# Side-chain edits to a minibinder against Treponema Prp

An exposed β-strand beside a helix poses a twofold chemical problem: a binder must pair with the strand's polar backbone while accommodating a mixture of nonpolar and charged side chains. Here that site belongs to Prp, a ribosomal processing cysteine protease from Treponema, and its partner is a 70-residue minibinder. All structures and changes in binding are computed rather than measured.

Target sequence: MISVQLARAKDGSLASCRALGHARFAEKGNDIVCSAVTVLLRTTMQALSETEGVFVRLDAPDRGALDFDVSAESAPPESRCALVYAGRFLEAGLASLAREYPHNVELKIQTD

Starting binder: GLRITMIFQKIKDGFSVFVRVEDEDGNETEAEVTAASLADAFDLAAEYYKEEGDFDAYDYIKEIKNALFQ

Predicted starting complex, target first:
């Protein structure tokens, strides 16, 4: 079971994501689900790293956990638009995985 | 185990990376680096810890870098 908690601000911009655990399949499904979550998180963080006025805080407390927070209080308008799209994209991808693999991915979404 | 916090942002001429490493006893060390690319900034941060003799922090920062830039 991979537990993902996604937080978006009231304007829809990506605020934080916390991922913990790994998929527990008896077979190949574990590798597919874990890989899909990893790619979604990795590509999102790469895009954030290139977004002007955005600070990304990454916490790696152990190899089974990945947390990141986004700070954009001084970001220009185009960067905030990018954060809204990033939040929408990441939520859609994670929700799709949780729908398809409900025993392997648990998604919680909240507004900061 | 080690806890690593990294804070990064794009700056005018590259990237800035702040690193905090906390060990199991709660001892903290910090480094701040800048480089033309985020990947290079991660390498500089890792090298700081290697030069300080903290090979566990060095290895962990390199693992994080590889996870982000593979």
């Amino acid at each position: 079971m991979i537990s993902v908690q996604l937080a978006r601000a009231k304007d829809g911009s990506l605020a934080s994501c916390r991922a913990l655990g790994h998929a527990r399949f008896a077979e190949k499904g574990n590798d597919i689900v874990c890989s899909a979550v990893t790619v979604l998180l990795r590509t999102t963080m790469q895009a954030l790293s290139e977004t002007e006025g955005v600070f990304v805080r990454l916490d790696a407390p152990d190899r089974g956990a990945l947390d990141f927070d986004v700070s954009a209080e001084s970001a220009p308008p185009e960067s905030r638009c990018a954060l809204v799209y990033a939040g929408r994209f990441l939520e859609a991808g994670l929700a799709s995985l949780a729908r398809e693999y409900p025993h392997n991915v648990e998604l919680k979404i909240q507004t900061d | 185990g080690l806890r690593i916090t990294m804070i990064f942002q794009k700056i005018k001429d590259g990237f800035s990376v702040f690193v905090r490493v906390e060990d199991e006893d709660g001892n903290e060390t910090e480094a701040e680096v800048t480089a033309a690319s985020l990947a290079d900034a991660f390498d500089l941060a890792a090298e700081y810890y290697k030069e300080e003799g903290d090979f566990d922090a060095y290895d962990y920062i390199k693992e994080i870098k590889n996870a982000l830039f593979q």

In the starting model, binder strand 1 pairs with target V56, L58 and A60, while binder helix 2 reaches the target's helix and the loop around its R63. Each round is compared with the parent, the best design so far. Residues belong to the binder unless assigned to the target.

## Round 1: L2→M

L2, in the loop before strand 1, only grazes target A60 and P61. The edit is predicted to be neutral and is not kept. Methionine makes equally marginal contact, which probably explains the unchanged standing.

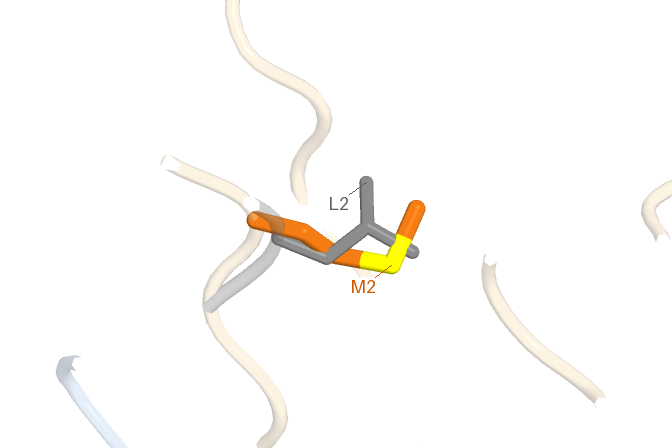
L2→M is shown without target residues, none being close enough; close-ups use gray for the old side chain, orange for the new and blue for the target. Each close-up shows one of several predicted models, with close polar atoms joined by dashes; the text goes by what most predictions agree on, which may be fewer bonds.

## Round 2: Q9→R

Q9, on strand 1, rests against target F55. The variant scores level with the parent, which stays. Arginine keeps this contact, suggesting that either side chain can lie against the ring.

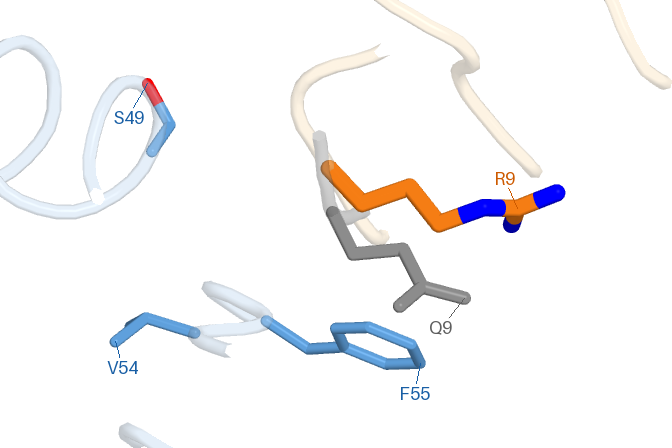
Q9→R with target S49, V54 and F55.

## Round 3: I7→E

I7, on strand 1, lies against target F55 and R57. Glutamate underperforms in silico and is dropped. It touches both residues but forms no salt bridge with the arginine, so it may pay for shedding water without compensation.

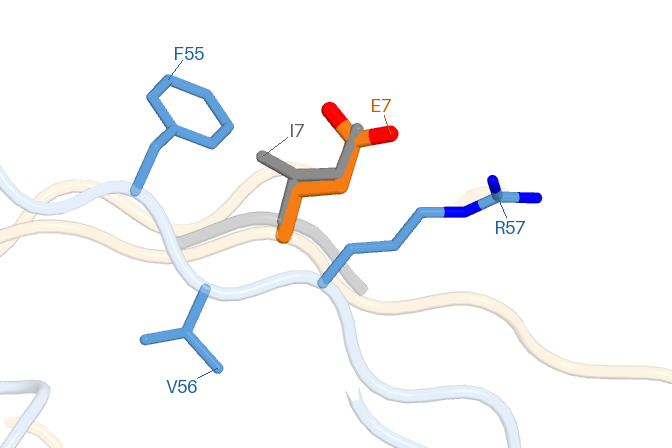
I7→E with target F55, V56 and R57.

## Round 4: Y60→L and L68→H

On helix 2, Y60 hydrogen-bonds to the backbone of target A60 and D62, while L68 contacts target M45, Q46 and L58. The pair is predicted to bind worse and is discarded. L60, lacking a hydroxyl, holds no steady target contact, and H68 touches target L66 instead. Either set of losses could be responsible.

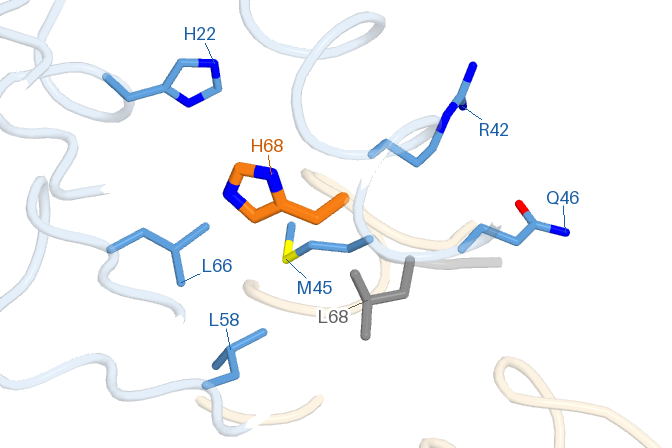
L68→H with target R42, M45, Q46, L58 and L66.

## Round 5: I7→T and Q9→R

Both strand 1 residues touch target F55, and I7 also reaches target R57. Together the edits are predicted to be tolerated, without displacing the parent. T7 and R9 both meet target F55, but T7 loses target R57. Elsewhere, R3 gains a salt bridge to target D59, so gains and losses may offset each other.

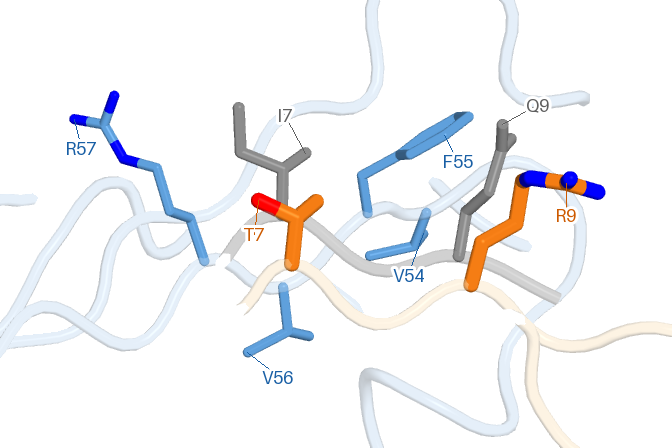
I7→T and Q9→R with target V54, F55, V56 and R57.

## Round 6: Q9→D

This edit puts a short acid in place of the glutamine beside target F55. The result is comparable by the score, and the parent remains. Aspartate still touches the ring. With both charges accepted, position 9 appears permissive.

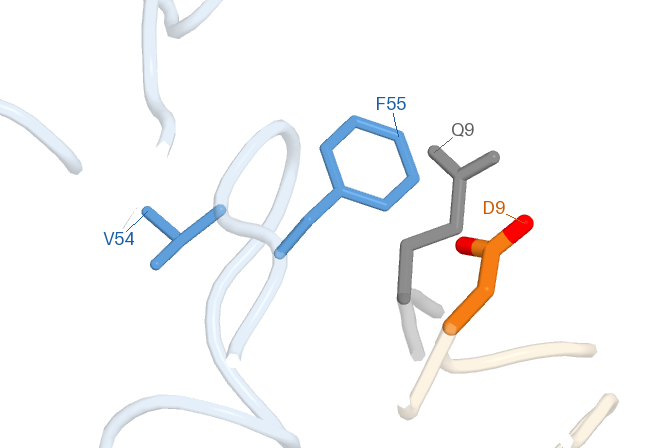
Q9→D with target V54 and F55.

## Round 7: I4→L

I4, early in strand 1, shares a backbone hydrogen bond with target A60. Leucine outperforms it in silico and is carried forward. The bond persists, while farther away L68 gains contacts with target R42 and L66, and F8 and Y60 lose some. These exchanges offer no clear explanation; moving the side-chain branch outward may improve packing within the binder.

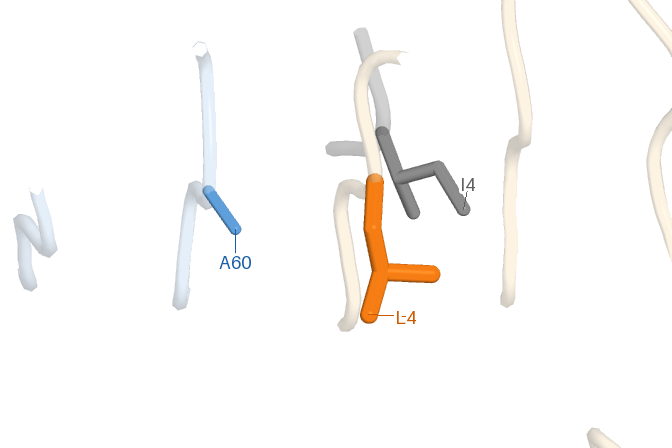
I4→L with target A60.

## Round 8: E63→L

E63, on helix 2, forms a salt bridge with target R63. Predicted binding is essentially unchanged, and the parent keeps glutamate. Leucine trades the bridge for contact with target A26. Either the ion pair contributes little or the nonpolar contact compensates.

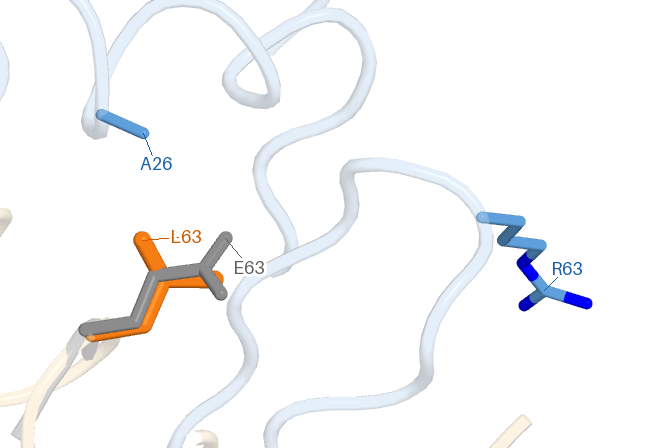
E63→L with target A26 and R63.

## Round 9: S37→Q

S37, in the loop leading into helix 1, just brushes target Q46. The variant scores far below the parent and is rejected. It cannot be placed reliably on the target, so contacts offer no explanation. Serine often caps the start of a helix, a role glutamine might fill poorly here.

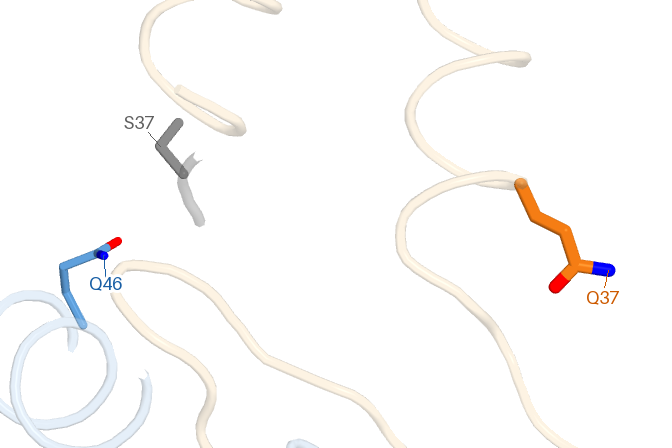
S37→Q, overlaid on the parent's pose, with target Q46.

## Round 10: L38→F

L38, on helix 1, meets target Q46 through packing and a backbone hydrogen bond. Phenylalanine is predicted to be advantageous, and this variant becomes the parent. F38 lies against both target M45 and Q46, while F8 gains target S49 and F42 gains target L58. The broader ring plausibly covers the target helix more fully.

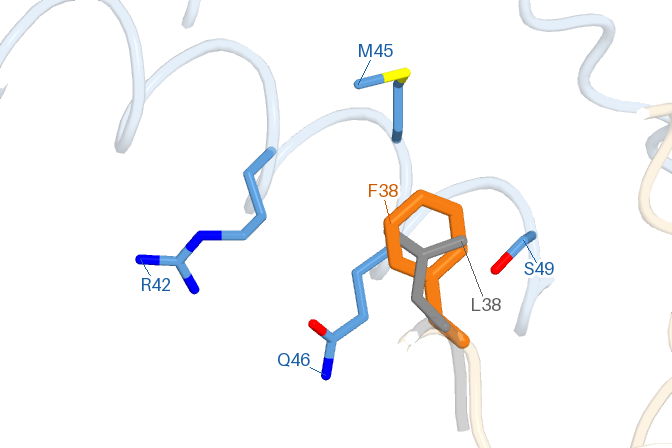
L38→F with target R42, M45, Q46 and S49.

## Round 11: F8→D

F8, on strand 1, contacts target S49 and V56 and pairs with the latter's backbone. Aspartate is predicted to be severely damaging and is not kept. D8 preserves the pairing, adds a hydrogen bond to the same backbone and touches target F55, which I7 and Q9 both lose. The extra bond apparently cannot repay replacing a large nonpolar surface with a charge.

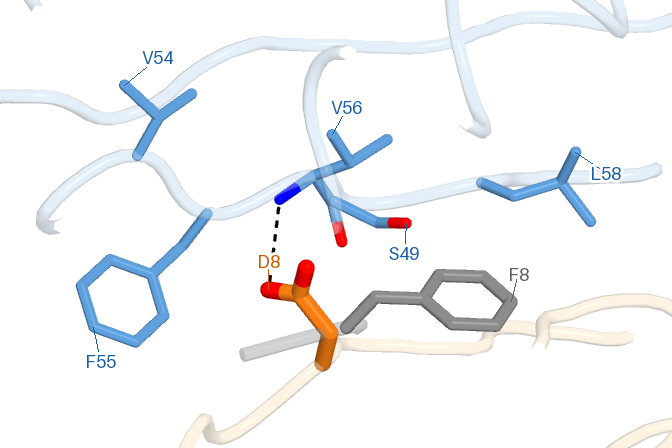
F8→D with target S49, V54, F55, V56 and L58.

## Round 12: L4→N and F15→Y

L4 pairs with the backbone of target A60, and F15, on strand 2, touches target S49 and E50. The combination is far inferior by the score, so the parent stands. Y15 adds a hydrogen bond to target E50, but N4 loses its pairing and only skims target L58 and D59. A loosened strand 1 is a plausible cause, although the edits are not tested separately.

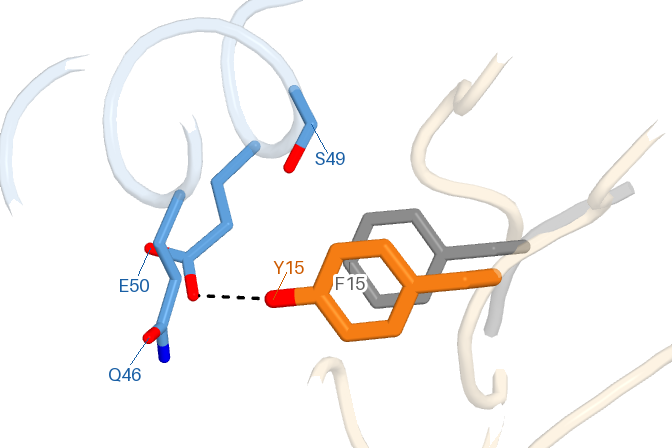
F15→Y with target Q46, S49 and E50.

## Round 13: L4→S

A small polar residue replaces the leucine that pairs with target A60. The variant is predicted to bind much worse and is set aside. The backbone bond survives, which points to the side chain: serine may leave a gap in the packing that supports strand 1.

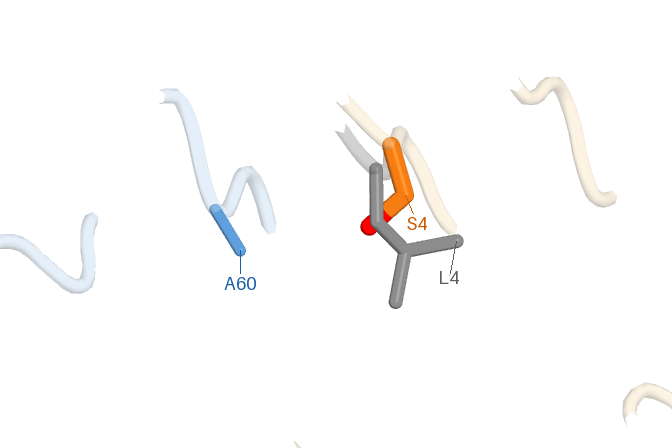
L4→S with target A60.

## Round 14: L4→F

The same leucine opposite target A60 now gives way to an aromatic residue. This variant underperforms heavily in silico, and leucine stays. The backbone bond again persists, but R3 loses target P61 and F15 loses target S49 and E50, despite gains elsewhere. Hydrophobicity alone seems insufficient, and the ring may be too bulky.

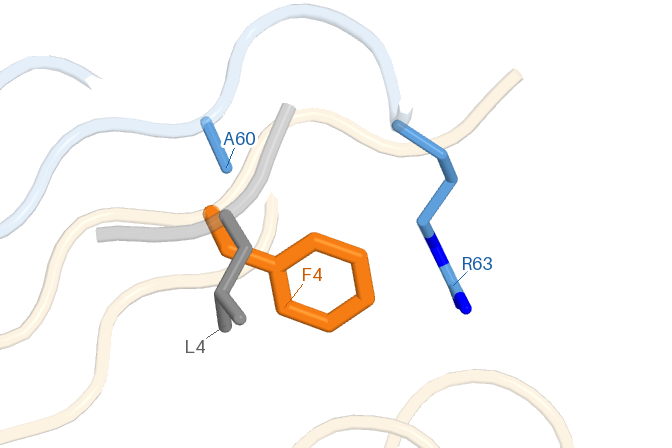
L4→F with target A60 and R63.

## Round 15: M6→V and L68→Q

M6, on strand 1, pairs with the backbone of target L58, and the backbone of L68 hydrogen-bonds to target R42. Scoring far below the parent, the pair is discarded. The binder shifts on the target. V6 keeps its pairing and rests against target L58, while Q68 hydrogen-bonds to target T38, D62, G64 and A65 and touches target L66. I7 loses target F55, and F69 loses target R42. The new polar contacts may not offset the disturbed packing, but neither edit can be singled out.

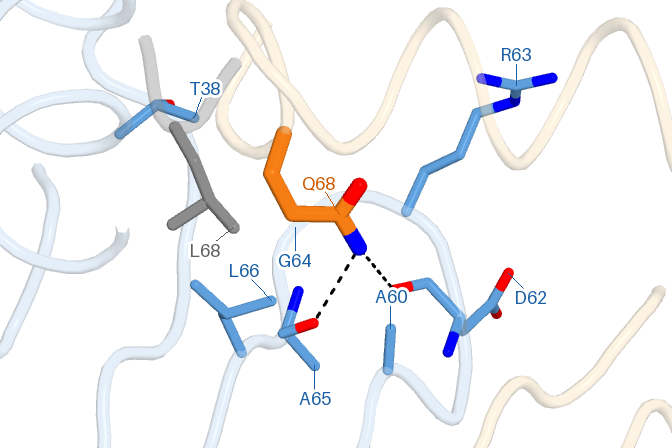
L68→Q, with the parent overlaid on the variant's pose, near target T38, D62, G64, A65 and L66.

## Round 16: R3→H and A39→E

R3, on strand 1, leans on target P61, whereas A39, on helix 1, has no lasting target contact. The pair is superior by the score and is retained. H3 still touches target P61 and adds a hydrogen bond to target D59, while Y60 gains packing against target D62. E39 does not engage the target. The new bond is a plausible contributor, but an effect of E39 on the binder's helix cannot be excluded.

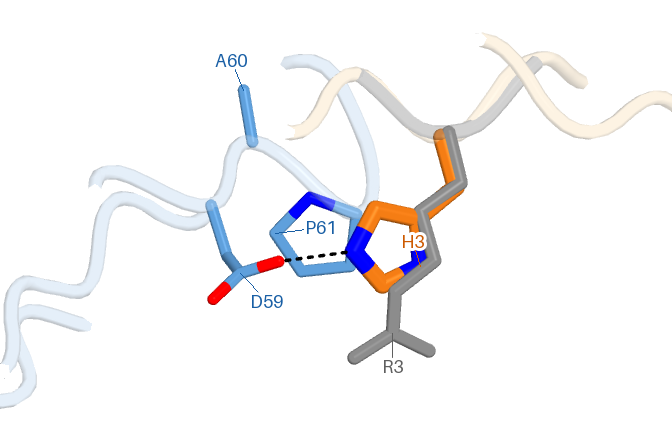
R3→H with target D59, A60 and P61.

## The resulting design and the target's preferences

The best design overall carries R3→H, I4→L, L38→F and A39→E. It scores far above the start, and its interface is modelled with confidence.

Final binder: GLHLTMIFQKIKDGFSVFVRVEDEDGNETEAEVTAASFEDAFDLAAEYYKEEGDFDAYDYIKEIKNALFQ

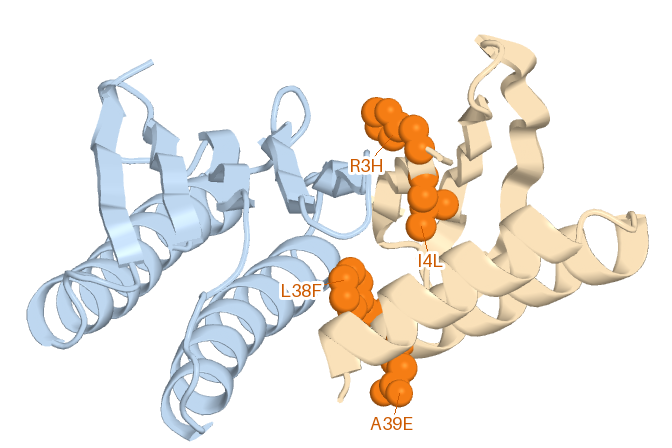
The final complex, with the target pale blue, the binder pale orange and side chains that differ from the start as orange spheres.

The predictions favor a binder strand whose positions 4, 6 and 8 pair with the backbone of target A60, L58 and V56. Position 4 prefers a medium aliphatic side chain, with leucine ahead of isoleucine. Phenylalanine is favored at position 8, against target S49, and at position 38, over target M45 and Q46. Isoleucine suits position 7, beside target F55 and R57, although threonine is tolerated alongside R9. Histidine at position 3 can hydrogen-bond to target D59, but is supported only together with E39. Positions 2, 9 and 63 accept the substitutions tried.

The predictions disfavor acids at positions 7 and 8, serine or phenylalanine at position 4, and glutamine in place of S37. They also support keeping M6, Y60 and L68, on the weaker evidence of paired edits. Overall, they favor intact strand pairing backed by well-fitted nonpolar side chains, and added hydrogen bonds do not rescue the variants that disturb this arrangement.